# Walking through a minibinder interface with a polyketide cyclase

This site on a polyketide cyclase from Actinomycetes poses a mixed chemical problem. Its helices and loops present aromatic and aliphatic side chains, while neighboring strands offer backbone hydrogen-bonding groups and positive charges. Covering nonpolar surface is generally favorable, but any polar group buried along the way needs a partner to replace water.

Target sequence: MPDPTAHAQVHVNATPARVYALVSDLAGMASSAEEYSGGTWLDGATGPAVGARFKGRNRRGWRRWSTTSRVTDAQVERFAFEVKSFGLPVARWQYDIEPADGGCVLTESTWDLRPAWYRPITALGTGVGDRAAENQRNIEATLGRLKAAAEAG

Starting 64-residue minibinder: VFYFSLDDEDTFEPREETVRELMRLVRRRLRKVEASGGEGAEEEAEILRRMLEALYDLYDYRPR

The predicted pose of the binder on its target:
Amino acid sequence: MPDPTAHAQVHVNATPARVYALVSDLAGMASSAEEYSGGTWLDGATGPAVGARFKGRNRRGWRRWSTTSRVTDAQVERFAFEVKSFGLPVARWQYDIEPADGGCVLTESTWDLRPAWYRPITALGTGVGDRAAENQRNIEATLGRLKAAAEAG
Amino acid sequence: VFYFSLDDEDTFEPREETVRELMRLVRRRLRKVEASGGEGAEEEAEILRRMLEALYDLYDYRPR
């Protein structure tokens, strides 16, 4: 795997299972994420499983857009999914959970997989000109909220 | 978390100006791809035509 486009990690004073339940909960993640505002499992899926698809809803200011993703990993040490648009790869998002003293280390990573020609189209649609910088800030904020939620803060 | 797609219109709520700008950008790329004819050009052009068709569906409700 190439290096992530953006990533960060945080120590969480909670069990890996607790943290996994939070990051894989499509409804609950809306309280922690910046752009993402909710999601719905598709095609009869009811929860995280490899191959399951989900629709994600997003907002930024007045802008609204949705996506379709496929889960690639659904286990306590990793929840990950790939986003596509018109069959084009757009992004991979990945949560890694590693046991550590007092709880676990949660890492959130993303890879920008957009073809170069599609980048300005998506930038206009989302209002984000520097996706890497925006994603880095969003990851850091999300991890802070996930830590607080997991620790029942 | 980064998400973007034009293929789910029930949650893409563009302003009219944004739809027009997206159409211009997609058309400009399509013309370039058709003119150059490089490797993968036909696949890229097909995707761009589908994007343009989706944008037309959003735009076509306007008075003429």

Every structure and effect here comes from a computer model's view of the interface, with nothing measured in a lab.

The binder has an N-terminal loop and two helices. In the loop, V1 and F2 touch target W93, and F4 lies against target W65, T122, G125 and T126. Helix 1 runs from target S66 and W62 toward target I121 and W117, and helix 2 covers target F86, L88, W117 and Y118.

Each variant is compared with the parent sequence, the best design up to that point. Residues belong to the binder unless marked as the target's.

## Variant 1: L25V and A54N

With L25V and A54N, the ranking is about level, and the parent sequence stays. The shorter valine in helix 1 trades target P120 and I121 for target L124, while N54 in helix 2 only grazes target F86. Elsewhere, D8 loses its salt bridge to target K55 and E9 gains one to target R53, so gains and losses may cancel.

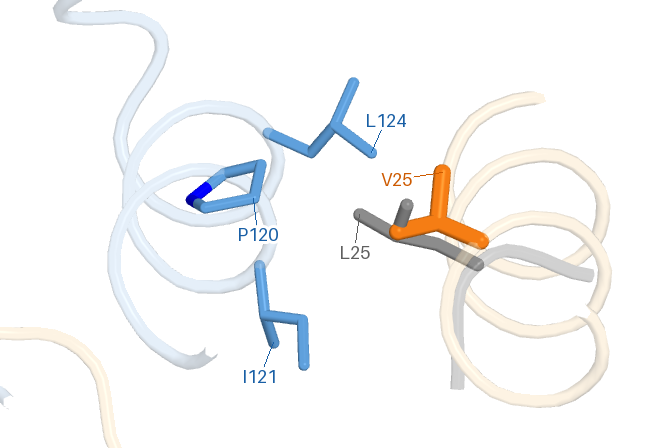
L25V near target P120, I121 and L124, with the old side chain gray, the new one orange and target residues blue. Each close-up shows one of several predicted models, with close polar atoms joined by dashes; the text counts only contacts that most of the models share.

## Variant 2: Y3F, S5M and D7M

The loop changes Y3F, S5M and D7M rank lower and are dropped. The binder shifts, and F3 meets target T122, T126 and R131 without the backbone hydrogen bond that Y3 makes to target W65. M5 remains peripheral, and M7 loses the aspartate's hydrogen bond to the backbone of target F86. Extra hydrophobicity apparently fails to replace these directional bonds.

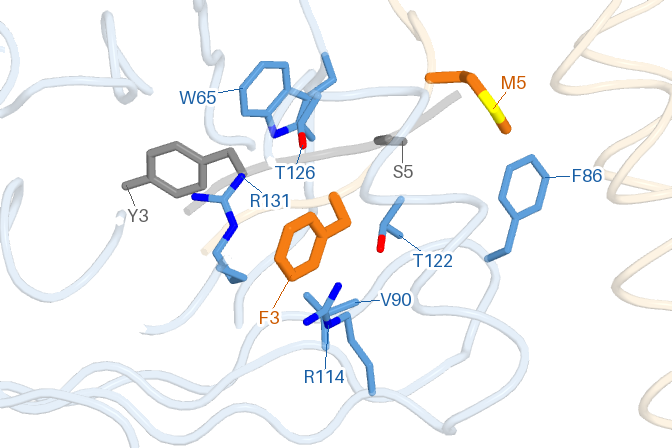
Y3F and S5M with target W65, F86, T122, T126 and R131, the old binder laid onto the new pose.

## Variant 3: T11I, R29F and M51Y

The predicted effect of T11I, R29F and M51Y is strongly negative. The variant cannot be placed reliably, so only the parent's contacts offer clues. Isoleucine lacks the hydroxyl with which T11 can bond to target S66, and tyrosine may crowd the space M51 fills among target F86, W117 and Y118. R29F also alters a contact with target W117.

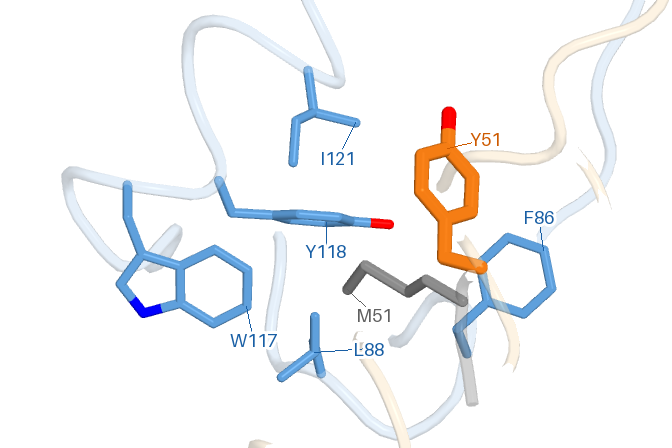
M51Y among target F86, L88, W117, Y118 and I121.

## Variant 4: S5E and R29S

Combining S5E with R29S ranks far lower. No dependable pose emerges. In the parent sequence, S5 hardly engages the target, whereas R29 rests on target W117. Serine may be too short to cover that ring, although the new charge at position 5 could also matter.

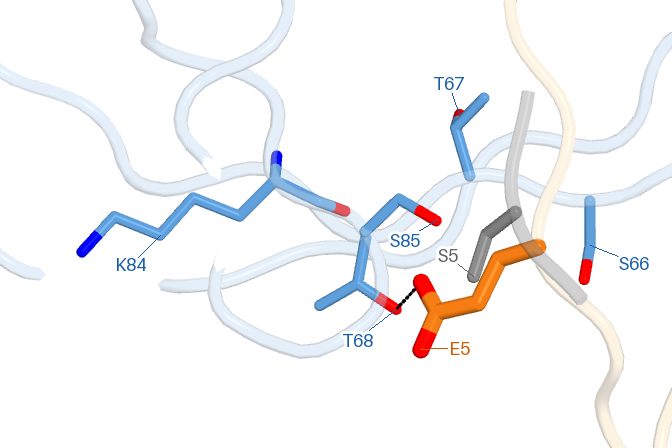
S5E beside target S66, T67, T68, K84 and S85.

## Variant 5: D8T, R15Y and M51I

D8T, R15Y and M51I have a roughly neutral predicted effect and are not kept. T8 gives up the salt bridge to target K55, Y15 retains the contact with target W62, and I51 holds target F86 and Y118 but releases target W117. In the shifted pose, V1 pairs with the backbone of target S66 and F2 reaches target W65 and G125, perhaps compensating.

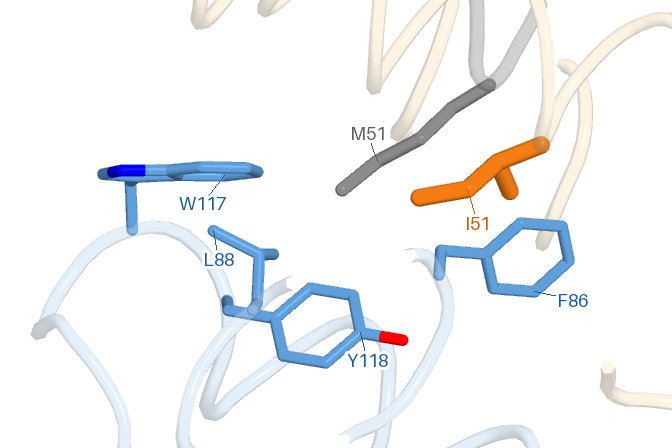
M51I with target F86, L88, W117 and Y118.

## Variant 6: D7I, E21L and R50W

The variant carrying D7I, E21L and R50W ranks much lower. Its placement is uncertain. In the parent sequence, E21 only brushes target L124, but D7 and R50 both hydrogen-bond to the backbone of target F86. Replacing both with bulky hydrophobic residues plausibly unsettles that arrangement.

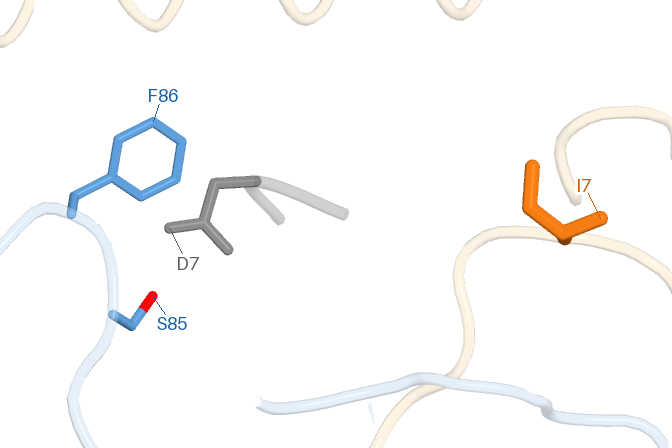
D7I near target S85 and F86, with the variant laid onto the parent's pose.

## Variant 7: V1I, F2A and R50V

For V1I, F2A and R50V, the predicted effect is negative. I1 still touches target W93, but A2 has no ring to do so. V50 stays against target F86 without arginine's hydrogen bond, and F4 slips off target W65 and T126. Thinner packing along the loop may explain the decline.

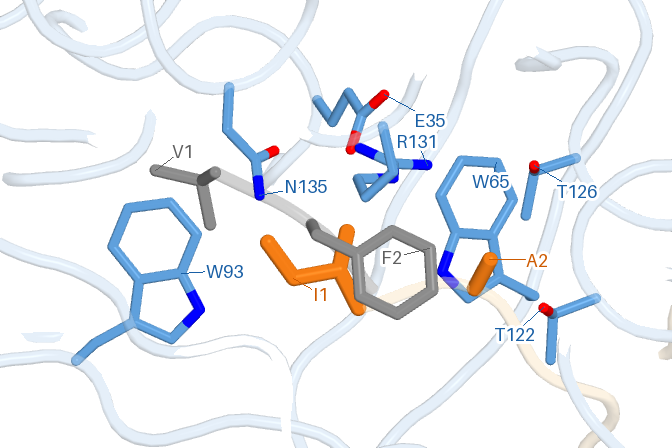
F2A and V1I with target W65, W93, T122, T126 and R131, the old binder laid onto the new pose.

## Variant 8: F4Y, L6P and R29E

Together, F4Y, L6P and R29E rank lower. The model gives no trustworthy pose, leaving several possible causes. Tyrosine adds a hydroxyl where F4 nestles against target W65, proline constrains the loop where L6 meets target F86, and glutamate reverses the charge beside target W117.

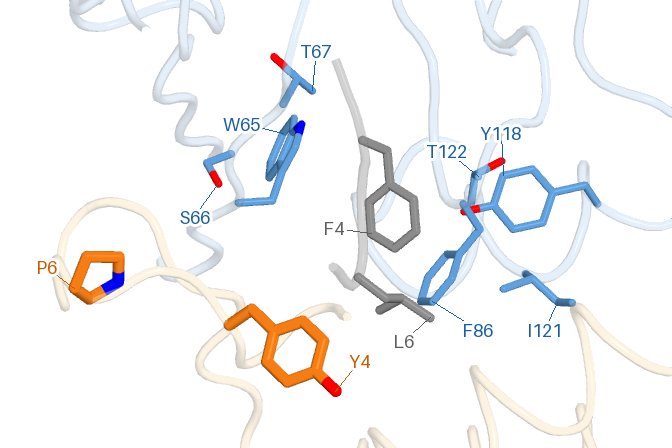
F4Y and L6P near target W65, F86 and T122, with the variant laid onto the parent's pose.

## Variant 9: P14D, L22M and R50A

With P14D, L22M and R50A, the design ranks far higher and becomes the parent sequence. D14 touches target W62, where proline has no steady contact. The flexible M22 keeps target L124 and exchanges target I121 for G125. A50 gives up the hydrogen bond to target F86.

The pose also shifts. V1 leaves target W93, F2 settles on target W65, and V1, Y3 and S5 make backbone hydrogen bonds with target S66, R64 and W62, respectively. This alternating pattern resembles an added antiparallel strand, which satisfies polar backbone groups while positioning side chains. It may explain the gain, but no single change can take the credit.

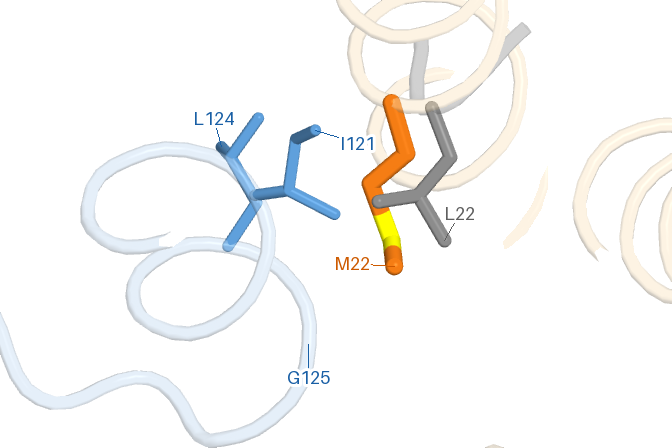
L22M beside target I121, L124 and G125.

## Variant 10: Y3V and M22N

Y3V and M22N have a large negative predicted effect. The binder has no reliable placement. In the parent sequence, Y3 lies across target R64 and W65, which valine would probably cover less well. Asparagine also puts a polar amide where M22 meets target L124 and G125.

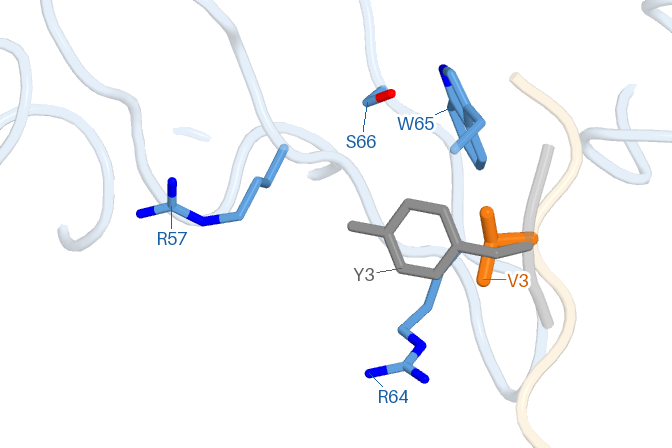
Y3V with target R57, R64, W65 and S66.

## Variant 11: S5E, E21A and L25V

Introducing S5E, E21A and L25V lowers the ranking. E5 keeps the backbone bond to target W62 and adds a salt bridge to target R64. A21 still touches target L124, but V25 loses target P120, and M51 loses target L88. Reduced packing may outweigh the new charge pair, since exposed salt bridges compete with water.

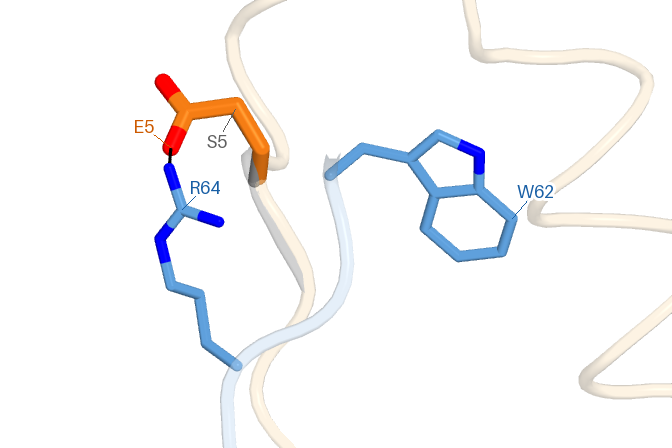
S5E next to target W62 and R64.

## Variant 12: E44D, M51I and A54N

The predicted effect of E44D, M51I and A54N is positive, and all three helix 2 changes carry forward. D44 no longer reaches target W117. I51 keeps target F86 and Y118 but loses target L88 and W117, while N54 stays on target F86. In the loop, F2 exchanges target T122 for F86. That aromatic contact might help, but the otherwise reduced packing does not readily explain the gain.

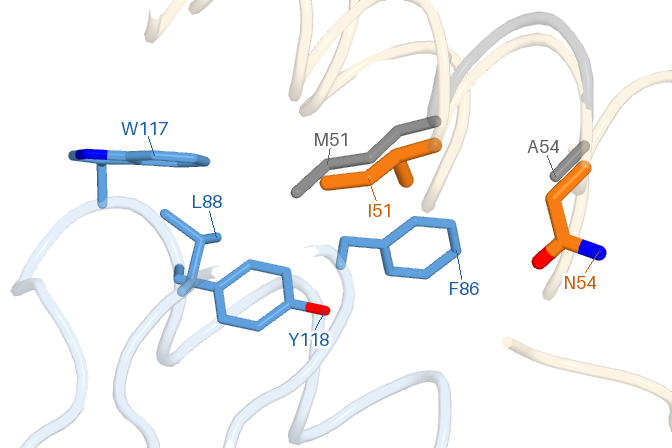
M51I and A54N among target F86, L88, W117 and Y118.

## Variant 13: T11H, A50R and I51M

T11H, A50R and I51M leave the ranking essentially unchanged, so the parent sequence stands. H11 touches target W62 as threonine does, and the restored R50 makes little contact with target F86. M51 regains target L88 and W117. Position 51 seems to accept either hydrophobic residue, and broader contact need not raise the ranking.

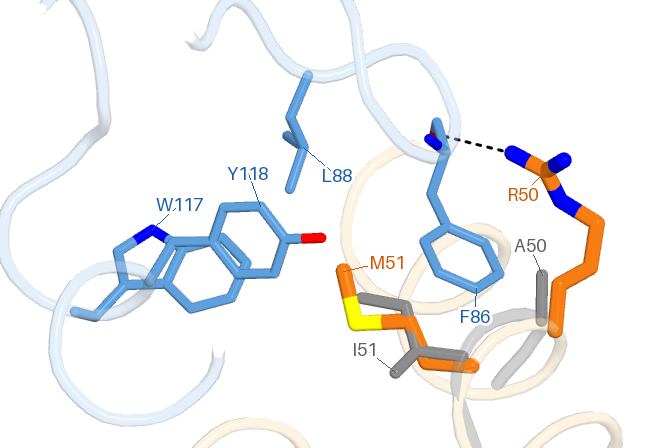
I51M and A50R with target F86, L88, W117 and Y118.

## Variant 14: F4M, R15N and I47L

The set F4M, R15N and I47L ranks far lower. N15 still meets target W62, and L47 keeps target L88 while adding target G87. M4, however, loses the phenylalanine's contacts with target W62, R63 and G125, and V1 unpairs from target S66 as the binder moves. The missing ring is the likeliest cause, though it is not tested alone.

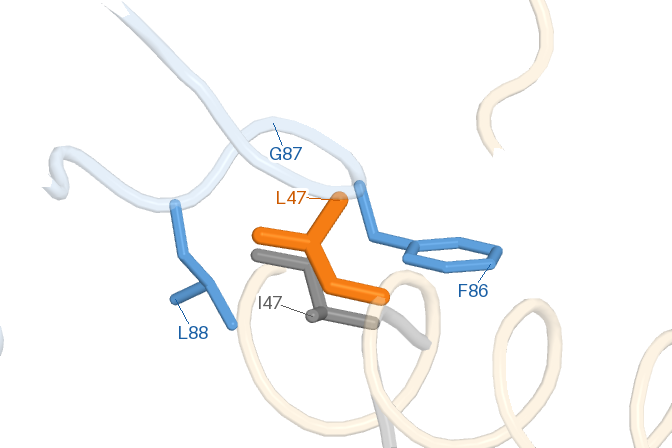
I47L beside target F86, G87 and L88.

## Variant 15: S5E and V26S

S5E with V26S ranks higher, giving a new parent sequence. E5 preserves the backbone bond and packing with target W62, this time without a salt bridge. S26 largely withdraws from target I121, while I51 gains target W117. These small differences leave the gain unexplained. S5E also appears in two lower-ranking variants, a reminder that a change cannot be judged apart from its companions and parent.

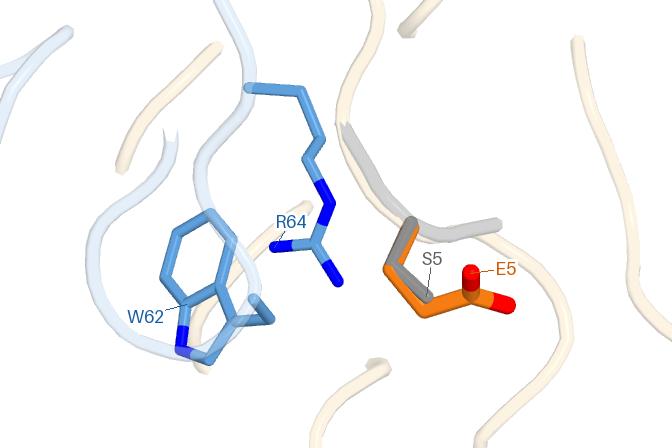
S5E alongside target W62 and R64.

## Variant 16: F2D and F4R

The predicted effect of F2D and F4R is sharply negative. In the parent sequence, the two rings cover target W62, R63, W65, F86 and G125, but neither charged replacement finds a steady contact. The pose shifts, and V1 and Y3 lose their backbone bonds, suggesting that aromatic packing holds the strand pairing in place.

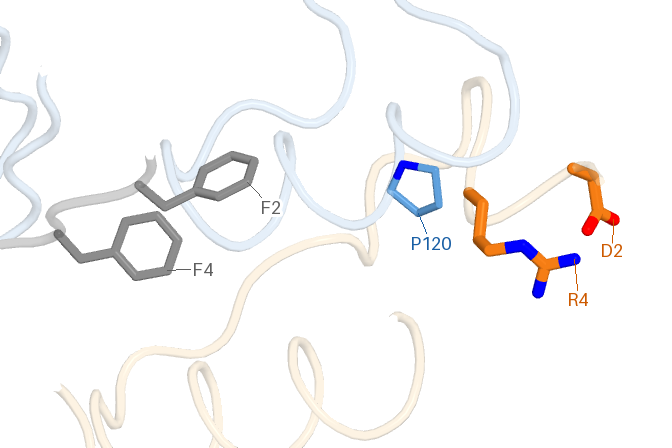
F4R and F2D with target P120, the old binder laid onto the new pose.

## The resulting design

Variant 15 is the best overall and ranks far higher than the start, with a confidently predicted interface. It carries S5E, P14D, L22M, V26S, E44D, R50A, M51I and A54N.

Final sequence: VFYFELDDEDTFEDREETVREMMRLSRRRLRKVEASGGEGAEEDAEILRAILENLYDLYDYRPR

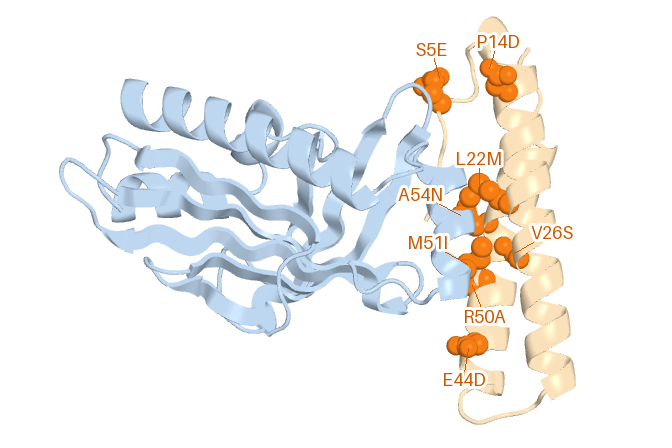
The whole final complex, with the target pale blue, the binder pale orange and side chains that differ from the start as orange spheres.

## What this target wants from a binder

The predictions favor an extended N-terminus whose backbone at positions 1, 3 and 5 pairs with target S66, R64 and W62. Aromatic side chains appear to support it: F2 on target W65 and F86, Y3 along target R64 and W65, and F4 against target W62 and G125.

In helix 1, the favored design places nonpolar M22 and L25 over target P120, I121, L124 and G125, with the long R29 side chain on target W117. In helix 2, aliphatic I47, L48 and I51 cover target F86, L88, W117 and Y118. Methionine also seems acceptable at 51, and position 50 needs no arginine in this pose.

Because changes come in groups, individual preferences remain inferences. Still, the predictions argue against removing the rings at positions 2 to 4, putting charges at 2 and 4, making position 22 polar, or replacing R29.